Biochemist: The target is a cytochrome c domain-containing protein from Cyanophyceae.

Target sequence: MGAYLLSPADPYIKGVLSLSGDPMQGNAIFQMNCAGCHGFQAEGNVGPSLQGVSKRKSGYGLIHQVISGDTPPMPKFQPSEKEMADLLSYLETL

Starting minibinder: SEREERLSSLVAQLSRERGRSVLRMQKRRAEAGFPAEVLANLTDIYIMFARRILSRRTRRRFRRRLRRAKRSPDPAEALRDVLIDLIDAMLAAL

Predicted starting complex, target first:
Amino acid sequence: MGAYLLSPADPYIKGVLSLSGDPMQGNAIFQMNCAGCHGFQAEGNVGPSLQGVSKRKSGYGLIHQVISGDTPPMPKFQPSEKEMADLLSYLETL
Amino acid sequence: SEREERLSSLVAQLSRERGRSVLRMQKRRAEAGFPAEVLANLTDIYIMFARRILSRRTRRRFRRRLRRAKRSPDPAEALRDVLIDLIDAMLAAL
């Protein structure tokens, strides 16, 4: 029941990475869940800037960062595979 | 404002079901705790989202509560209460 969430072979991670995301939906998800810490334009606020983040982290690395809760004060956040794919596609536009 | 219009419009692109799911998830995260600054930012953001969900009178009430909570002896506790109440109001109106 989630034993493999942090593994690259995890079905959730593989499922997310197999999907095409909609960056417009990803923007909505970002604003609702991430902008409180990272700013409306991902410019940084309480949390660091996410501008250019997809050039610094792989898709696996981004998913892991978001779902793990291993980087306090950034909380766990594990939406559906499609929602995560949407979020990743938005982050790629930054 | 222009930002409020953009944010409320962006969120409206999510289905009602997805919007409710995201709101419930954020409620659980808020209950687990955020720094006061994050709670204030999130509450402000969510009042903007609520433009298409809650009446102007209700949004003004939450804006007033937000200002009072920032001045509270325990701002983190007070801001958490405001955000949770706001999310509950949005869920009830959806």
């Amino acid at each position: 029941m989630g034993a493999y969430l942090l593994s690259p072979a995890d079905p959730y991670i593989k499922g997310v990475l197999s999907l095409s995301g909609d960056p417009m939906q990803g923007n909505a998800i970002f604003q609702m869940n991430c902008a409180g810490c990272h700013g409306f334009q991902a410019e940084g606020n309480v949390g660091p800037s996410l501008q250019g983040v997809s050039k610094r982290k792989s898709g696996y690395g981004l998913i892991h960062q978001v779902i793990s809760g291993d980087t306090p004060p950034m909380p766990k956040f594990q939406p559906s595979e499609k929602e995560m794919a949407d979020l990743l596609s938005y982050l790629e536009t930054l | 404002s222009e930002r409020e219009e953009r944010l409320s419009s962006l969120v409206a692109q999510l289905s009602r079901e997805r919007g409710r799911s995201v709101l419930r998830m954020q409620k659980r995260r808020a209950e687990a705790g955020f720094p006061a600054e994050v709670l204030a930012n999130l509450t402000d953001i969510y009042i903007m989202f609520a433009r298409r969900i809650l009446s102007r009178r209700t949004r003004r009430r939450f804006r007033r509560r937000l200002r009072r909570a920032k001045r509270s002896p325990d701002p983190a506790e007070a801001l958490r209460d405001v955000l949770i109440d706001l999310i509950d109001a949005m869920l009830a109106a959806l």

All structures and binding effects here are computed predictions, not experimental measurements.

The first design puts asparagine in place of binder Leu14 and tyrosine in place of Leu42. What happens?

Structural biologist: Leu14, in a loop, touches target Ala28, while Leu42 in helix 3 rests on target Gly36. The design is predicted to bind more weakly than the start. Its placement is uncertain, but asparagine may be too polar, or tyrosine too bulky so near the target's backbone.

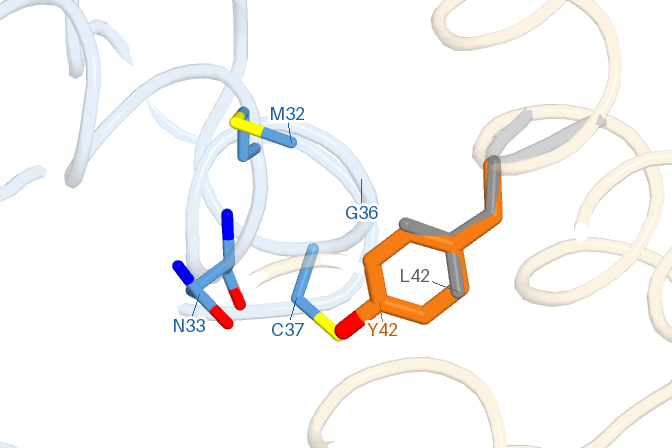
Tyrosine (orange) in place of Leu42 (gray), overlaid on the starting pose beside target Met32, Asn33, Gly36 and Cys37 (blue). Each close-up shows one of several predicted models, with close polar atoms joined by dashes; the text follows the consensus of the predictions, so the two can differ.

Biochemist: And aspartate in place of binder Asn41?

Structural biologist: Asn41, in helix 3, lies against target Gly36 and hydrogen-bonds to its backbone. Predicted affinity is lower. No reliable structure emerges, though the bond may need asparagine's amide as a donor, which aspartate lacks.

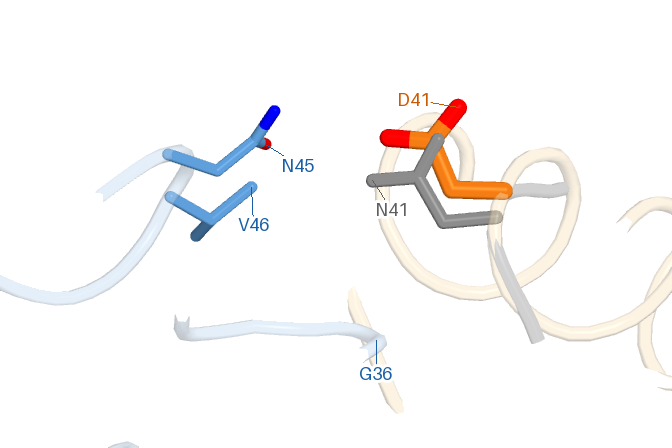
Aspartate in place of Asn41, overlaid on the starting pose near target Gly36, Asn45 and Val46.

Biochemist: What about glutamate in place of binder Arg3, with lysine in place of Gln26?

Structural biologist: Arg3 in helix 1 leans on target Phe40, and Gln26 in helix 2 hydrogen-bonds to the backbone of target Met32. The pair is predicted to diminish binding. The new contacts are unresolved, so disturbing either interaction could be responsible.

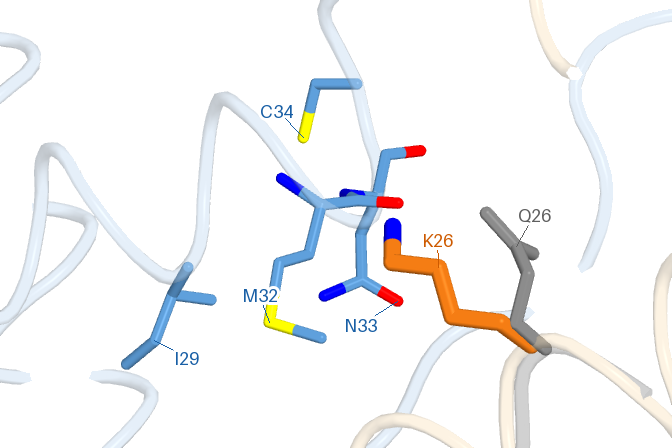
Lysine in place of Gln26, overlaid on the starting pose near target Ile29, Met32 and Asn33.

Biochemist: Suppose the binder has glutamine in place of Leu7 and tryptophan in place of Arg18.

Structural biologist: Leu7 in helix 1 contacts target Gln31 and Phe40, while Arg18 in helix 2 forms a salt bridge with target Glu83. This design is inferior by the score. It cannot be placed reliably, but tryptophan has no charge to sustain the bridge, and glutamine probably suits the aromatic ring less well.

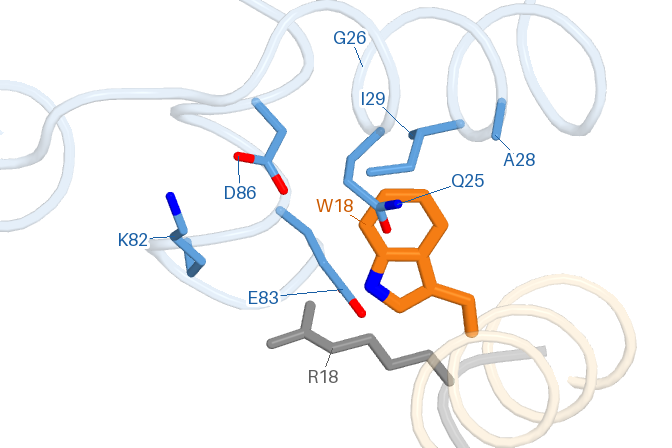
Tryptophan in place of Arg18, overlaid on the starting pose near target Gln25, Glu83 and Asp86.

Biochemist: How about lysine in place of binder Arg29 and serine in place of Leu42?

Structural biologist: From helix 2, Arg29 hydrogen-bonds to the target backbone at Asn33 and Lys76 and lies along Pro75 and Phe77. Leu42 covers target Gly36. Binding is predicted to be weaker, with the geometry in doubt. Both replacements are smaller and may cover less surface.

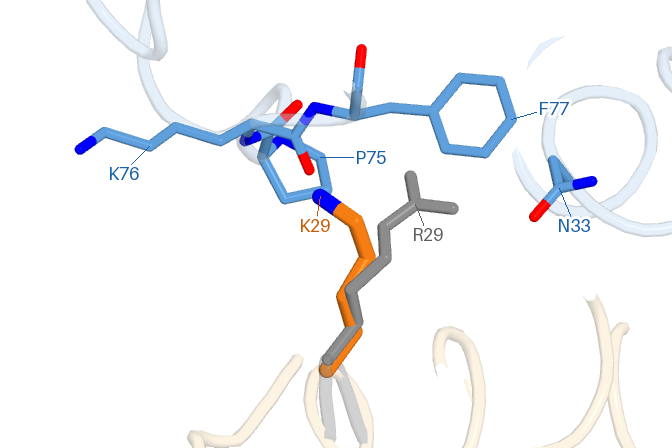
Lysine in place of Arg29, overlaid on the starting pose near target Asn33, Pro75, Lys76 and Phe77.

Biochemist: What follows from tyrosine in place of binder Phe34 and leucine in place of Tyr46?

Structural biologist: Phe34, in a loop, touches target Pro75. Tyr46 in helix 3 presses on target Met32 and hydrogen-bonds to its backbone. Predicted affinity is lower, and the binder's position is unclear. Leucine's side chain cannot make that bond, although the added hydroxyl at 34 could also matter.

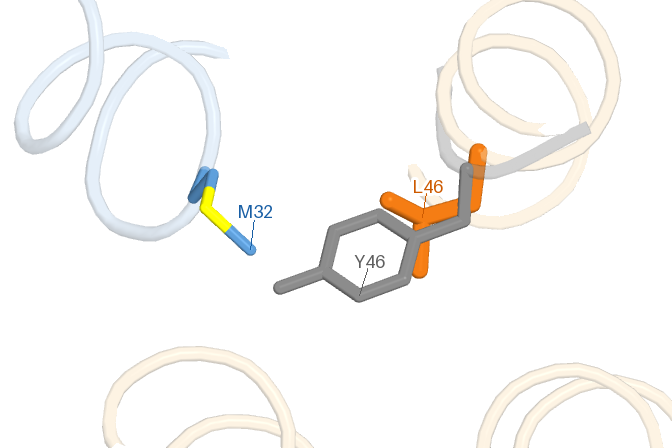
Leucine in place of Tyr46, overlaid on the starting pose beside target Met32.

Biochemist: And lysine in place of binder Gln13, with isoleucine in place of Met25?

Structural biologist: Gln13 in helix 1 touches target Met24, and its backbone bonds to target Gln25. Met25 in helix 2 meets target Phe77 and Pro79. Predicted binding is about the same, so the start remains the best design so far. These positions may tolerate change, but no dependable structure shows how.

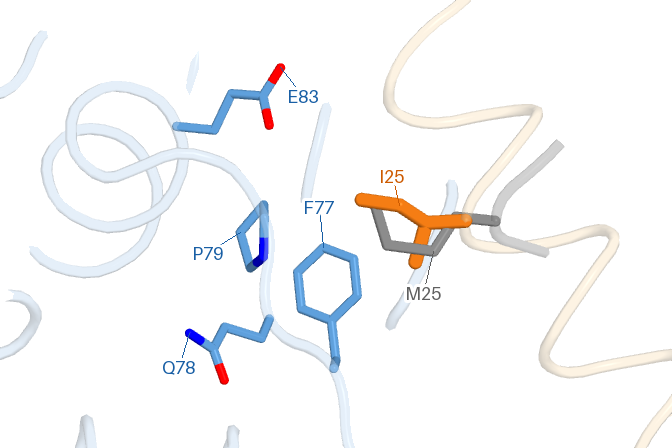
Isoleucine in place of Met25, near target Phe77, Gln78 and Pro79.

Biochemist: What if glutamine in place of binder Leu7 comes with methionine in place of Leu23?

Structural biologist: Leu7 sits against target Gln31 and Phe40, and Leu23 in helix 2 against target Met32. The design is predicted to bind more weakly, with no trustworthy arrangement. Both designs carrying Gln7 fall behind, which suggests a need for a nonpolar residue there, though neither isolates it.

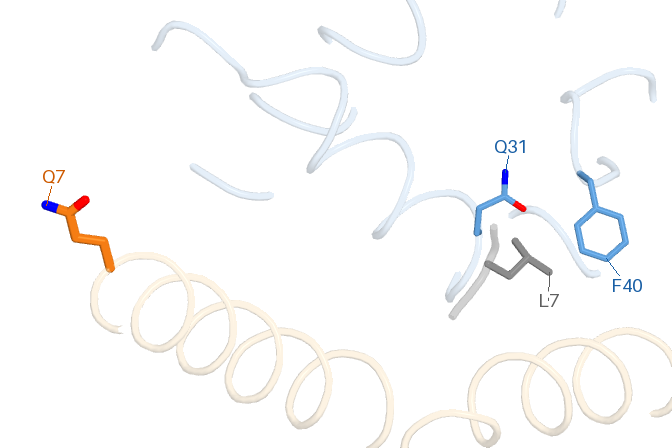
Glutamine in place of Leu7, overlaid on the starting pose near target Gln31 and Phe40.

Biochemist: How does the binder fare with histidine in place of Leu14 and glutamate in place of Phe49?

Structural biologist: Leu14 contacts target Ala28, and Phe49 in helix 3 covers target Gln31 and Met32. The mutations are predicted to diminish binding. Their contacts are uncertain, but burying polar groups, especially a charge beside Met32, is probably costly.

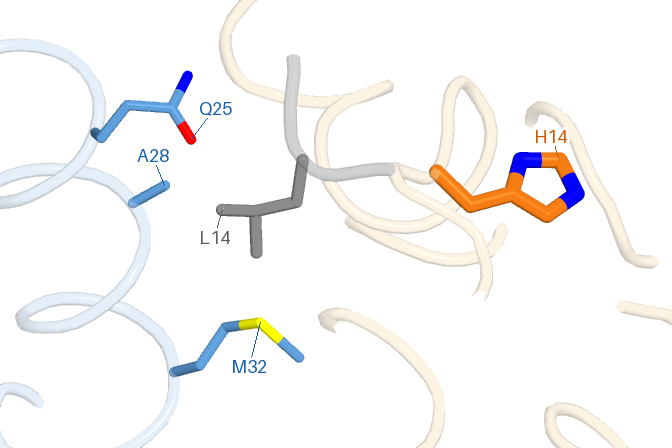
Histidine in place of Leu14, overlaid on the starting pose near target Gln25, Ala28 and Met32.

Biochemist: What about leucine in place of binder Val22 and tryptophan in place of Met25?

Structural biologist: Both are in helix 2, where Val22 touches target Met32 and Met25 meets target Phe77 and Pro79. This design is predicted to bind far more tightly and becomes the best design so far. Leu22 reaches target Ile29, Met32 and Phe77, while Trp25 keeps only Phe77. The longer leucine plausibly fills a hydrophobic gap, though the two effects are not separated.

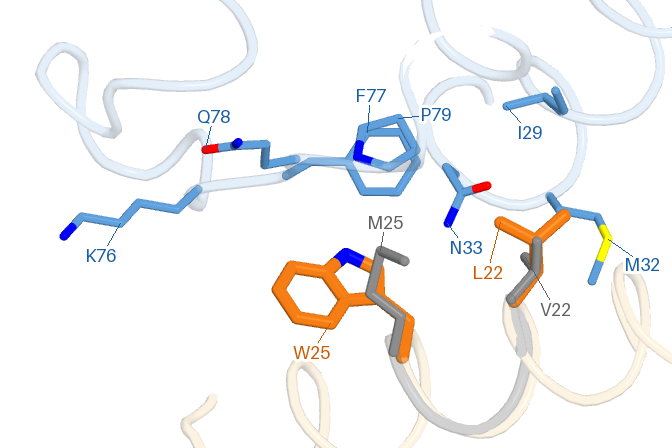
Leucine in place of Val22 and tryptophan in place of Met25, near target Ile29, Met32, Phe77 and Pro79.

Biochemist: On that background, what does phenylalanine in place of binder Gly19 do?

Structural biologist: Gly19, in helix 2, only grazes target Met32. Predicted affinity is essentially unchanged, and the mutation is not kept. Phe19 rests on Met32, and new contacts appear elsewhere, including binder Arg28 with target Phe77. However, Leu22 loses Phe77, and binder Arg29 and Phe34 leave target Pro75, so gains and losses may cancel.

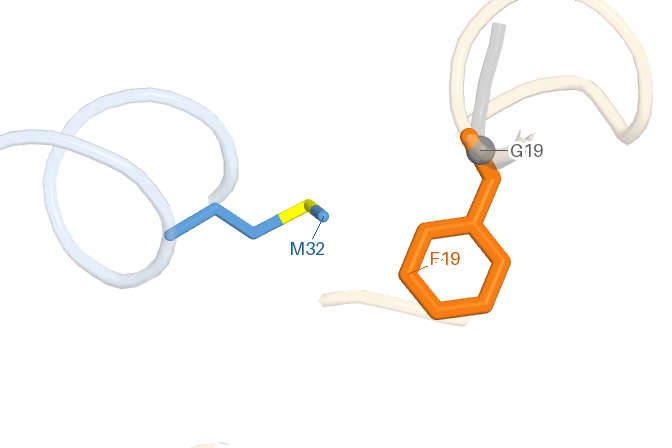
Phenylalanine in place of Gly19, beside target Met32.

Biochemist: And histidine in place of binder Arg18, with glutamate in place of Ile45?

Structural biologist: Arg18 now forms salt bridges with target Glu83 and Asp86 and hydrogen-bonds to target Gln25. Ile45 in helix 3 contacts target Phe40. The modelled interface deteriorates sharply. His18 scarcely reaches Glu83, Glu45 only skims target Gln31, Ala35 and Gly36, and binder Arg3 also loses Phe40. The likely cost is giving up charge pairing and hydrophobic cover together.

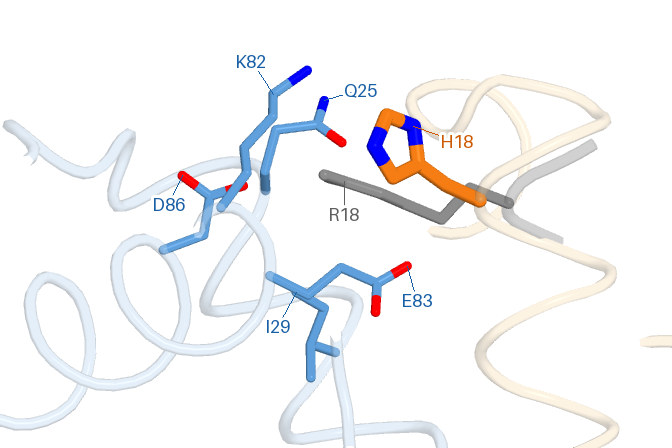
Histidine in place of Arg18, near target Gln25, Glu83 and Asp86.

Biochemist: Suppose methionine goes in place of both binder Trp25 and Phe49.

Structural biologist: Trp25 lies on target Phe77, and Phe49 on target Gln31 and Met32. The modelled interface improves, making this the best design so far. Met25, the starting residue, touches Pro79 as well as Phe77, and Met49 keeps both of phenylalanine's partners. Binder Asn41 gains a hydrogen bond to target Asn45, while binder Val11 loses Met32. Flexible side chains may fit more easily than rigid rings here, but neither mutation can be credited alone.

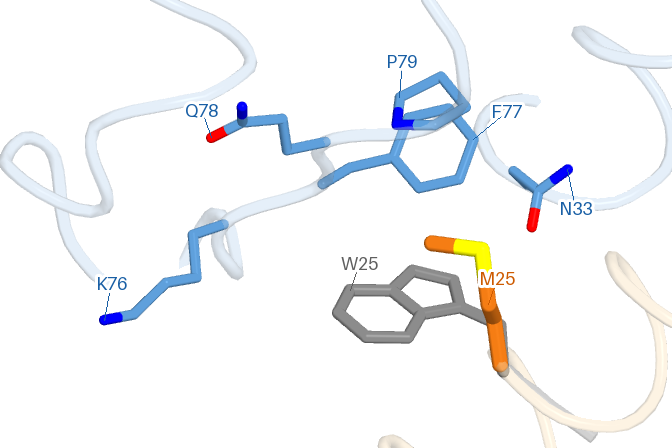
Methionine in place of Trp25, near target Phe77, Gln78 and Pro79.

Biochemist: What happens with phenylalanine in place of binder Gln13?

Structural biologist: Gln13 still touches target Met24 and bonds through its backbone to target Gln25. The design is inferior by the score. Phe13 preserves both interactions, so the local contacts do not explain it. Farther away, binder Ile45 and Met48 lose target Phe40 as binder Arg6 picks it up, perhaps reflecting an unfavorable shift.

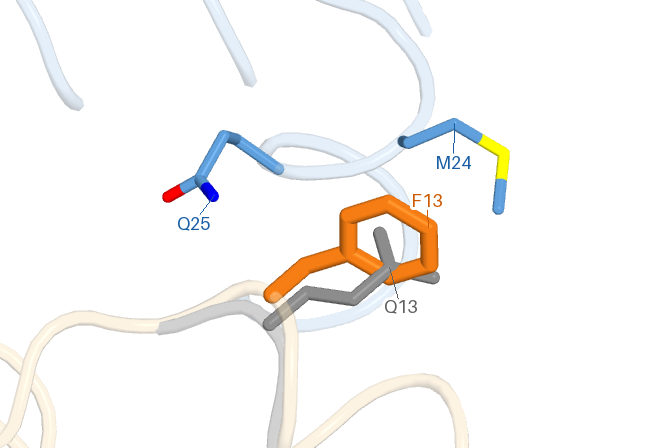
Phenylalanine in place of Gln13, beside target Met24 and Gln25.

Biochemist: How about asparagine in place of binder Leu10 and tyrosine in place of Leu14?

Structural biologist: Both leucines cover target Ala28, and Leu10, in helix 1, also meets target Asn27. Predicted affinity is much lower. Asn10 merely brushes target Met24, Gln25 and Asn27, while Tyr14 lies on target Gln25 and Ile29. Binder Arg18 loses its links to Gln25 and Asp86, and Met25 leaves target Pro79. Uncovering Ala28 and disturbing the arginine probably both contribute.

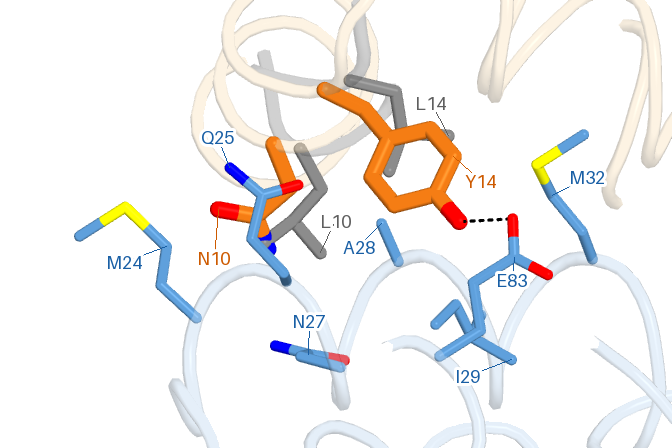
Asparagine in place of Leu10 and tyrosine in place of Leu14, near target Gln25, Asn27, Ala28 and Ile29.

Biochemist: And glutamine in place of binder Asn41, with leucine in place of Tyr46?

Structural biologist: Asn41 hydrogen-bonds to target Asn45 and the Gly36 backbone, and Tyr46 to the backbone of target Met32. The pair is predicted to diminish binding greatly. No reliable geometry is available, but these bonds probably depend on both reach and a donor group, consistent with the earlier mutations at these positions.

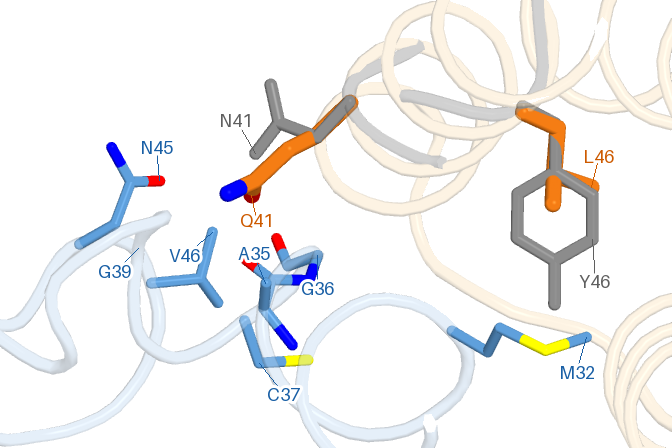
Glutamine in place of Asn41 and leucine in place of Tyr46, overlaid on the earlier pose near target Met32, Gly36 and Asn45.

Biochemist: What does methionine in place of binder Arg29 do?

Structural biologist: Here Arg29 hydrogen-bonds to target Asn33 and lies along target Pro75 and Phe77. The mutation is predicted to boost binding and is kept. Met29 gives up the bond but retains both ring contacts. Binder Leu22 picks up target Ile29 again, while Met49 loses target Gln31. An uncharged side chain seems to suit this nonpolar patch, which would also fit the result with lysine, although that design carries a second mutation.

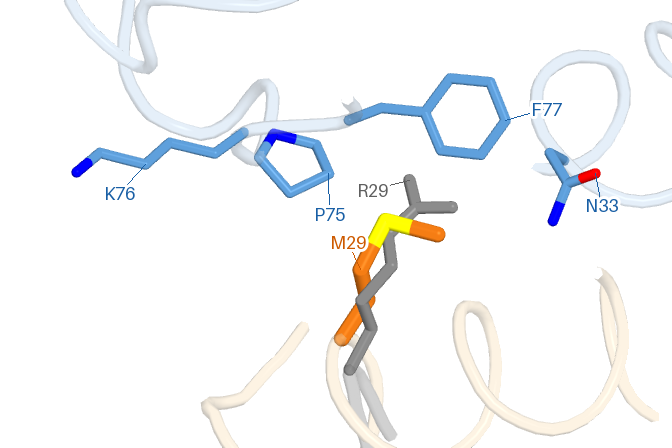
Methionine in place of Arg29, near target Asn33, Pro75 and Phe77.

Biochemist: Which design is best overall?

Structural biologist: That one, with leucine in place of Val22 and methionine in place of both Arg29 and Phe49. It is predicted to bind far more tightly than the start, and its interface is modelled with confidence.

Its sequence: SEREERLSSLVAQLSRERGRSLLRMQKRMAEAGFPAEVLANLTDIYIMMARRILSRRTRRRFRRRLRRAKRSPDPAEALRDVLIDLIDAMLAAL

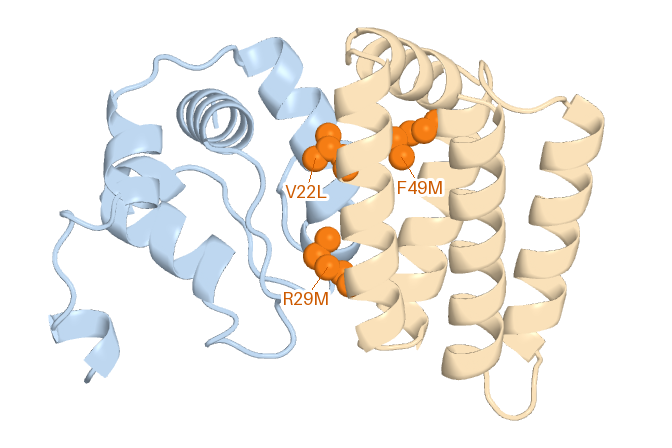
The whole final complex, with the target pale blue, the binder pale orange and side chains that differ from the start as orange spheres.

Biochemist: So what does this target want from a binder?

Structural biologist: The predictions favor medium-sized, nonpolar side chains around target Ile29, Met32, Pro75 and Phe77, supplied by binder Leu22 and methionines at 25, 29 and 49. They also favor keeping binder Leu10 and Leu14 over target Ala28, and Leu7, Ile45 and Met48 around target Phe40.

The preferred polar anchors are binder Arg18 facing target Glu83 and Asp86, Asn41 bonding to target Gly36 and Asn45, and Tyr46 bonding to the backbone of target Met32.

The predictions argue against polar replacements at the hydrophobic positions and against changing the anchors' charge, reach or donor groups, though much of that evidence comes from paired mutations. Extra aromatic bulk is no shortcut either, since phenylalanine leaves predicted affinity about the same at position 19 and lowers it at 13.